Mutating a minibinder against a Eubacteriales HNH endonuclease

The target is an HNH endonuclease from Eubacteriales: MEENKEAIREFYATCAFPKEGKKKKKKKKQNGWKGKAHRRCRYTGRTCAERHELFYGSGKHQISIDLGFQVDLCPPIHRLFHGIVGKADLEALNVPGMFPDPKKWAAKEVEELRQGCQESWEAKQTELGITPEEARARWIELIGRSYL

The starting binder is: SRLRRAIERIVEEALRRMSPEEVADFLRRLYAELGPEKMPESLRQAIYLRVVGHFPGSPPDLSFLFAQ

Predicted starting complex, target first:
């Protein structure tokens, strides 16, 4: 909602952050499987993150690649997103006291990321003149359900 | 969500410019302002991971993010 955006804007305006530098032009890359030095984990900030597709099964893996529905994850988080709970991974993340249920957290984060993909994709459709109702219908046809 | 992305962006900026103690103070003020409805538990857990990942040798005390 507009109120949440305004509250963050007001808080940000009171912070003594210098102005950000200019954004550099970047080329998209489609090689997602290996960790790359320039890819940072969304959650830990560690480099050499592995690229994870957010929608898979029934041909959705290629759709995720083609449309960029992807997130970069360090290997311990990437395994957790696949439902693999390893004691060594949790220790490497230094999380045992903060995450009583790491699988539940990961599932909630996957849901949040999927919702973001849908929001962004539908917004692009409406910018092209497609009604919100038709954008939603096209999303469901493409992905199989709505996350919103 | 737009709010979540805005929060994450502000946290990234703070990490680039602040010491661990300053980040903890910043997050305390941010959470006090926004509250648990605007900063749900899963987001607070994500922020924790990010801060610990940024300061691996000297992570600040972020226990206030998880107090009732």
């Amino acid at each position: 909602m507009e109120e949440n955006k305004e509250a963050i804007r007001e808080f940000y305006a009171t912070c003594a952050f210098p102005k950000e530098g200019k954004k550099k032009k970047k080329k998209k890359k489609q090689n997602g499987w290996k960790g790359k030095a320039h890819r940072r984990c969304r959650y830990t900030g560690r480099t050499c993150a592995e690229r994870h597709e957010l929608f898979y099964g029934s041909g959705k893996h290629q759709i995720s690649i083609d449309l960029g529905f992807q997130v970069d994850l360090c290997p311990p988080i990437h395994r957790l997103f696949h439902g693999i709970v390893g004691k060594a991974d949790l220790e490497a993340l230094n999380v045992p006291g903060m995450f009583p249920d790491p699988k539940k957290w990961a599932a909630k984060e996957v849901e949040e990321l999927r919702q973001g993909c849908q929001e962004s994709w539908e917004a692009k459709q409406t910018e092209l003149g497609i009604t919100p109702e038709e954008a939603r219908a096209r999303w469901i046809e493409l992905i199989g359900r709505s996350y919103l | 969500s737009r709010l979540r992305r805005a929060i994450e962006r502000i946290v990234e900026e703070a990490l680039r410019r602040m010491s661990p103690e300053e980040v903890a103070d910043f997050l305390r003020r941010l959470y006090a302002e926004l509250g648990p409805e605007k900063m749900p538990e899963s987001l607070r857990q994500a922020i924790y991971l990010r801060v610990v990942g940024h300061f691996p040798g000297s992570p600040p005390d972020l226990s206030f993010l998880f107090a009732q």

All structures and outcomes here are computed, not measured, with each mutation's effect inferred from how a predictive model rates the interface.

The first trial is L49R. Leu49, on the binder's third helix, packs against the target's Tyr43, Val95, Phe99 and Trp105. Predicted binding is greatly reduced, and the model can no longer place the binder reliably. The likely reason is that these aromatic and aliphatic side chains offer nothing to compensate for burying a charge. The starting design remains the reference, the best so far.

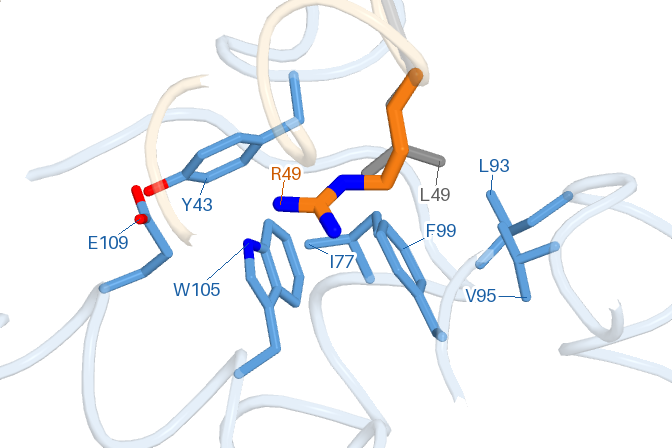
L49R overlaid on the earlier pose near target Tyr43, Val95, Phe99 and Trp105, with the old side chain gray, the new one orange and target residues blue. These views use one predicted model apiece and draw its polar contacts as dashes; only those that persist from model to model count as bonds in the text.

Next is A46Q, a turn earlier on that helix, where the binder's Ala46 rests against target Tyr43. This is predicted to impair binding severely. No trustworthy pose emerges to inspect, but alanine may allow a close approach to the tyrosine that the longer, polar glutamine obstructs.

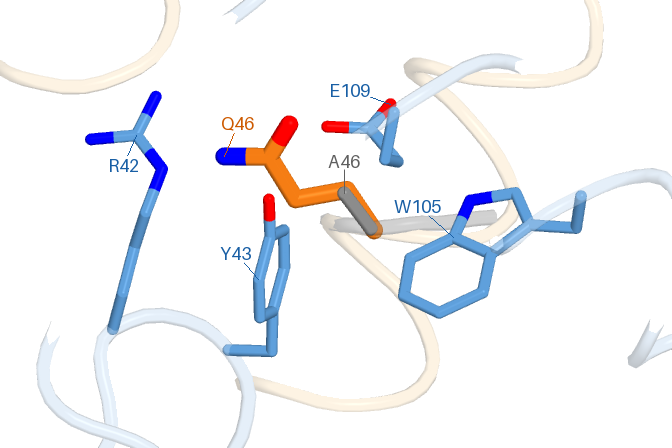
A46Q with target Arg42, Tyr43, Trp105 and Glu109.

R4K moves to the binder's first helix. Arg4 forms a salt bridge with target Glu109 and packs on Glu112, while lying close to the like charge of target Arg42. The variant is predicted to bind much worse, and its placement is uncertain. Since lysine keeps the positive charge, arginine's reach and its flat, hydrogen-bonding guanidinium group may be what matters.

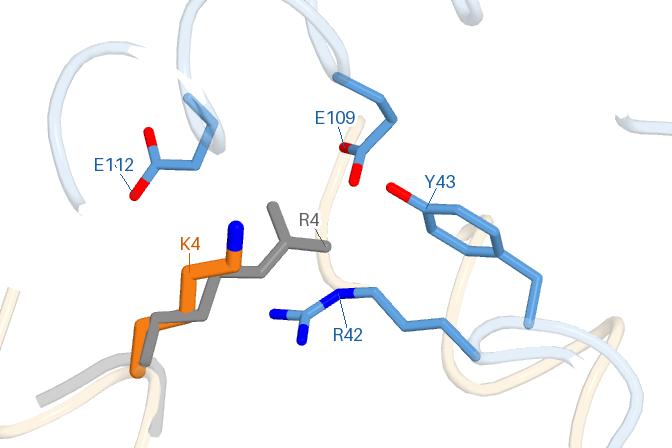
R4K overlaid on the earlier pose, with target Arg42, Tyr43, Glu109 and Glu112.

The following trial combines R4F with A14E, replacing the same arginine beside target Glu109 and Glu112 and a first-helix alanine with no consistent target contact. Predicted binding is reduced. Neither new residue engages the target, and the binder shifts, losing the salt bridge from its Glu8 to target Arg42 and hydrogen bonds to target Trp105 and Met98. Phenylalanine cannot pair with a glutamate, which may contribute, but the two mutations' effects cannot be separated.

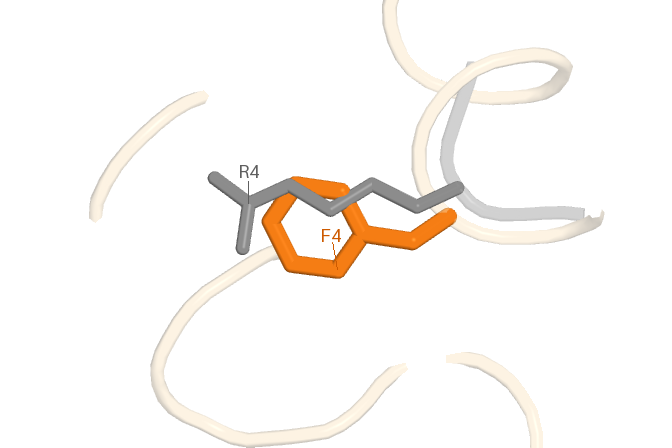
R4F with the old binder overlaid on the new pose and no target residue near enough to draw.

R4E reverses the charge facing target Glu109 and Glu112. It is predicted to impair binding. Glu4 finds no lasting partner, and the binder moves: its Val52 gains contact with target Leu93, but its links from Glu8 to target Arg42, Ser42 to target Trp105 and Ala46 to target Tyr43 disappear. Every replacement tried suggests that arginine specifically helps hold this pose, though the contacts do not explain why lysine fares worse than glutamate.

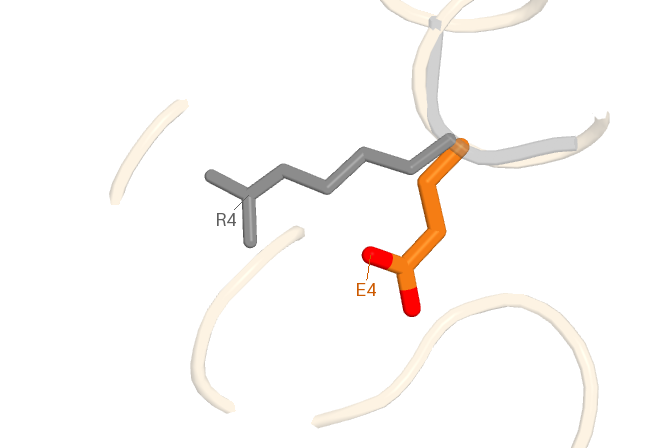
R4E with the old binder overlaid on the new pose, where no target residue is close enough to show.

R9L and Q45M are then tried together. The binder's Arg9, on the first helix, has no stable target contact, while Gln45, on the third, hydrogen bonds to the backbone of target Met98 and packs on Phe99 and Trp105. The pair is predicted to improve binding and becomes the reference. In a shifted pose, Met45 gives up the hydrogen bond and lies against target Phe99, Pro100 and Trp105. Binder Leu49 loses touch with target Val95, and Leu9 makes no regular contact in this model. A flexible, nonpolar methionine plausibly suits those rings, but neither mutation is tested alone, so the credit belongs to the pair.

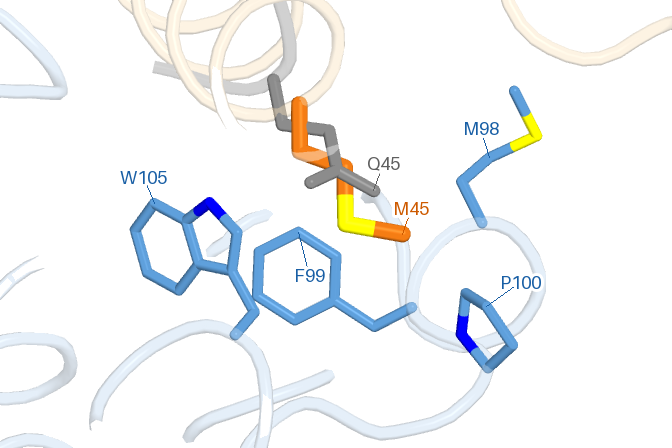
Q45M with target Met98, Phe99, Pro100 and Trp105.

R5N replaces a first-helix arginine that, in the current reference, sits near the target's Arg42. Predicted binding is improved, and the mutation is carried forward. Asn5 has no persistent contact of its own, so the gain probably comes from relieving repulsion between positive charges.

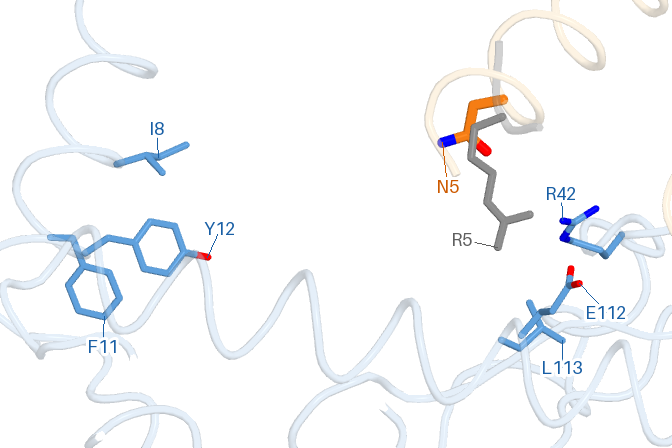
R5N with target Ile8, Phe11, Tyr12, Arg42 and Glu112.

Then comes S42Q on the binder's third helix, where Ser42 hydrogen bonds through its backbone to target Trp105. This variant is predicted to bind better and takes over as the reference. Gln42 keeps that bond, while its side chain hydrogen bonds to target Glu109 and the backbone of Trp105 and packs against Trp105 and Lys108. Binder Arg50 also gains a hydrogen bond to the backbone of target Thr44. Glutamine seems to combine the length to lie along this target helix with an amide tip that can bond to it.

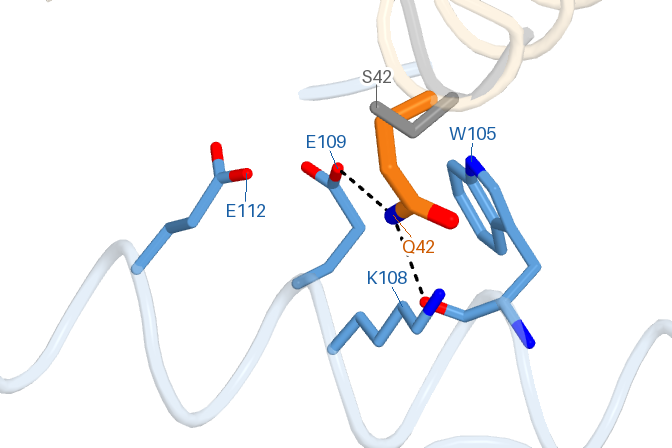
S42Q with the old binder overlaid on the new pose, beside target Trp105, Lys108, Glu109 and Glu112.

Y48R alters a third-helix tyrosine that hydrogen bonds to the backbone of target Asn94 and packs on Asn94 and Pro96. Predicted binding is essentially unchanged, so the reference keeps Tyr48. Arg48 preserves the hydrogen bond and leans on target Val95 and Met98 instead. Elsewhere, binder Asn5 meets target Ile8, while binder Ala46 and Phe66 lose contact with target Tyr43 and Phe99, respectively. Either long hydrogen-bond donor can apparently serve this loop.

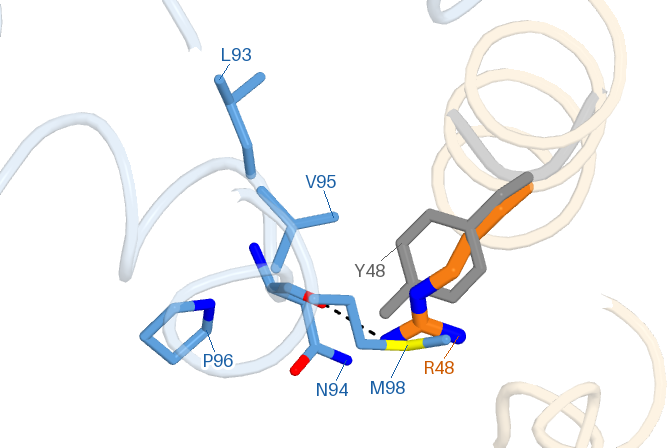
Y48R with target Asn94, Val95, Pro96 and Met98.

Q42M replaces the binder glutamine that bonds to target Trp105 and Glu109 and packs on Lys108. The change is predicted to impair binding. Met42 retains the bond from its own backbone and packs on target Trp105, Lys108, Glu109 and Glu112, but the side-chain hydrogen bonds are gone. Nonpolar contact along this charged stretch appears to be a poor substitute for the amide.

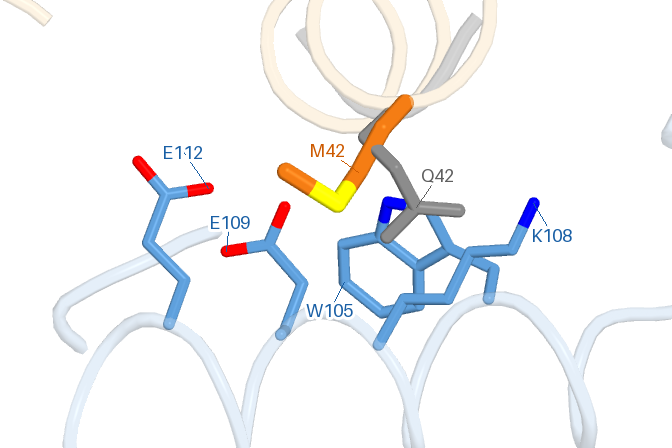
Q42M with target Trp105, Lys108, Glu109 and Glu112.

Another trial pairs Q42L with F66Y. Besides the glutamine bonded to target Trp105 and Glu109, it changes Phe66 in the binder's tail, which packs on target Pro96, Met98 and Phe99. Predicted binding is sharply reduced. Leu42 makes the same contacts as methionine did, Tyr66 touches only Met98, and the pose shifts, breaking the salt bridge that binder Arg4 makes with target Glu112 in the reference. Losing the amide again probably hurts, but the tyrosine's share is unknown.

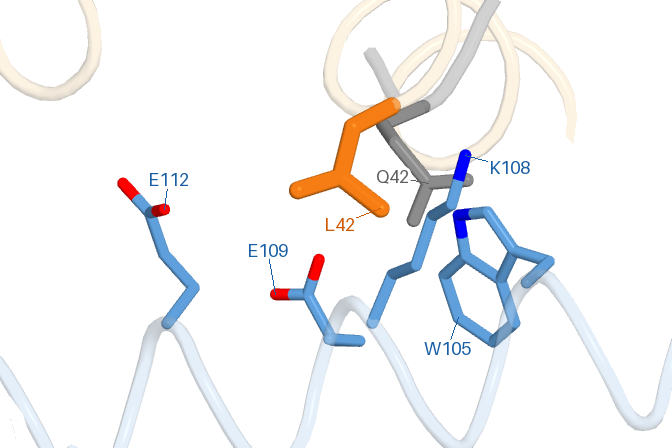
Q42L with target Trp105, Lys108, Glu109 and Glu112.

A46M and R50P both fall on the binder's third helix. Ala46 packs on target Tyr43, and Arg50 makes a backbone-to-backbone hydrogen bond with Tyr43, packs on Tyr43 and Gly45, and bonds to the backbone of Thr44. The double mutant is predicted to bind far worse. Met46 makes no dependable contact, and Pro50 only grazes Tyr43 and Thr44. Binder Tyr48 slides from target Asn94 to Val95, and the links from binder Arg4 to target Glu112 and from the Gln42 backbone to target Trp105 are lost. Extra bulk, proline's constrained backbone or both could be disrupting the fit against the Tyr43 loop.

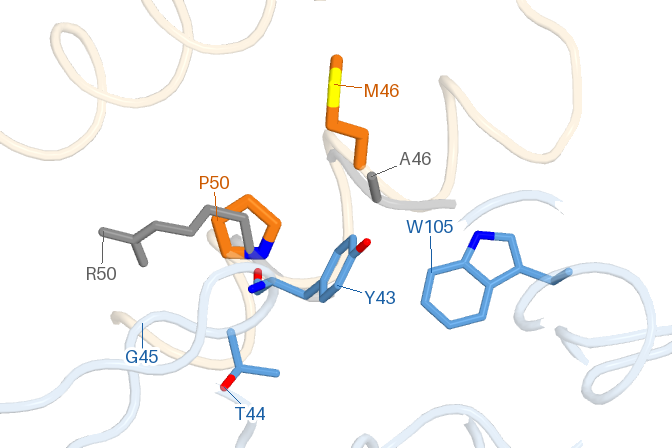
R50P and A46M with target Tyr43, Thr44, Gly45 and Trp105.

E8L and S63I change the binder's Glu8, which forms a salt bridge with target Arg42, and Ser63, a tail residue that just brushes target Met98. Together they are predicted to impair binding. Leu8 loses contact with the target, while Ile63 packs on Met98. Binder Leu49 picks up target Ile77, and binder Arg50 stops packing on target Tyr43. The lost salt bridge may outweigh the new nonpolar contacts, although neither mutation is isolated.

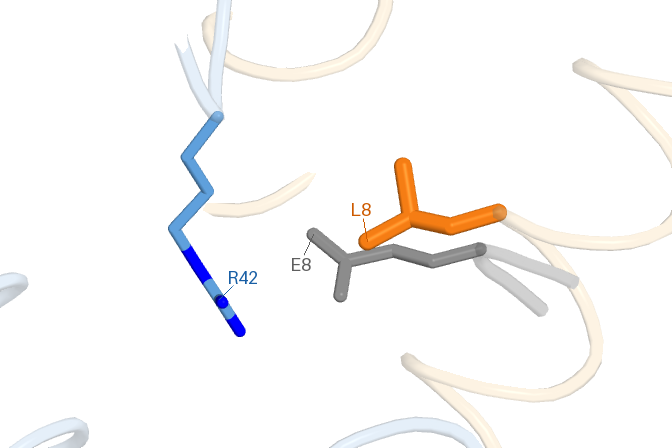
E8L with target Arg42.

R50P is now tried alone, replacing the binder arginine that bonds to the backbone of target Tyr43 and Thr44 and packs on Tyr43 and Gly45. Predicted binding is again greatly reduced, so this mutation is enough for a large loss without A46M. Pro50 still packs on Tyr43, but the hydrogen bonds vanish, as does the contact of binder Val52 with target Asn94. Proline has no hydrogen-bond donor and tends to distort helices, which probably makes it a poor partner for this loop's backbone.

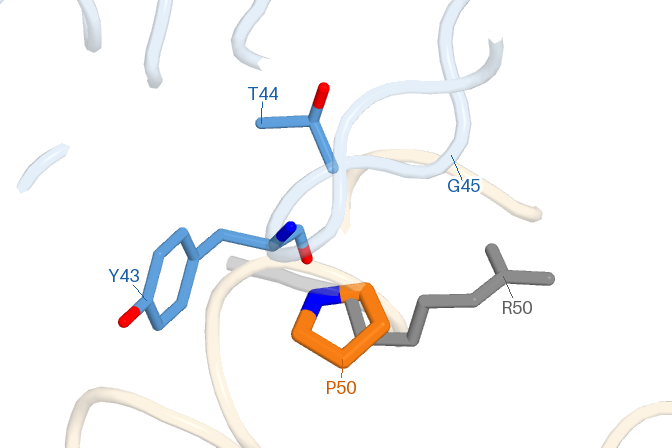
R50P with target Tyr43, Thr44 and Gly45.

L9M returns to the binder's first helix, where Leu9 by now packs on target Ala7 and Glu10. Predicted binding is about the same, and the reference stands. Met9 makes no consistent contact, which suggests that the leucine's packing here adds little.

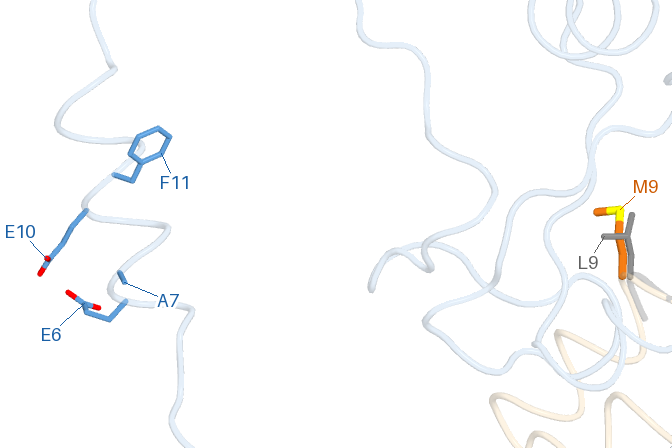
L9M with target Glu6, Ala7, Glu10 and Phe11.

F66V shortens the binder's tail residue that lies on target Pro96, Met98 and Phe99. Predicted binding is effectively unchanged, and Phe66 is retained. Val66 no longer holds any contact with the target, and binder Tyr48 trades its packing and hydrogen bond at target Asn94 for contact with Val95. Despite their apparently good fit, the contacts of both aromatic residues seem dispensable.

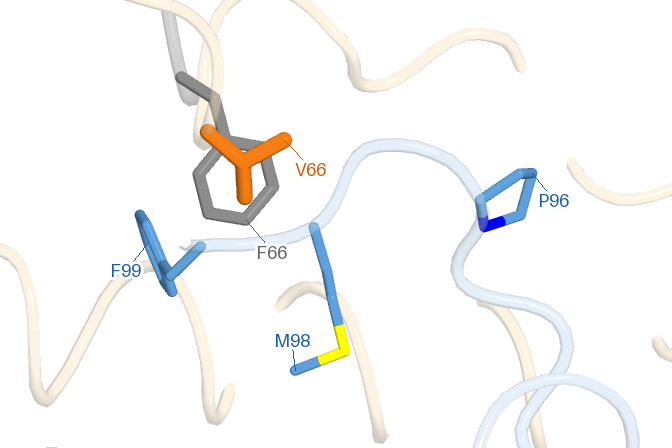
F66V with target Pro96, Met98 and Phe99.

The best design overall carries R5N, R9L, S42Q and Q45M. It is predicted to bind far better than the start, with a confidently modelled interface.

Its sequence is: SRLRNAIELIVEEALRRMSPEEVADFLRRLYAELGPEKMPEQLRMAIYLRVVGHFPGSPPDLSFLFAQ

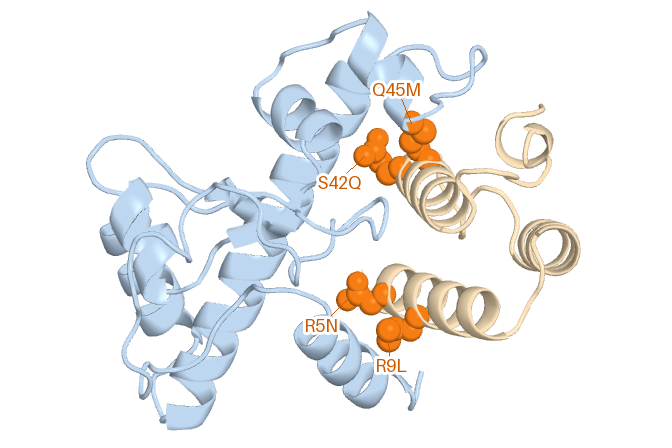
The final complex, with the target pale blue, the binder pale orange and side chains that differ from the start as orange spheres.

Against this target, the predictions favor a nonpolar core with well-matched polar groups around it. The binder's third helix carries that core: leucine at 49 against target Tyr43 and Trp105, a small alanine at 46 beside Tyr43, and methionine at 45 against target Val95, Phe99 and Trp105, the last supported only together with R9L. On either side, they favor glutamine at binder position 42, bonding to target Trp105 and Glu109, and arginine at 50, bonding to the backbone of the Tyr43 loop. On the first helix, they favor arginine at 4 for target Glu109 and Glu112, a neutral residue at 5, and probably glutamate at 8 for target Arg42.

Binder positions 9, 48 and 66 tolerate the methionine, arginine and valine tried there singly. The predictions argue against a charge at 49, added bulk at 46, proline at 50, a nonpolar side chain at 42, a positive charge at 5, and replacing Arg4, even with lysine.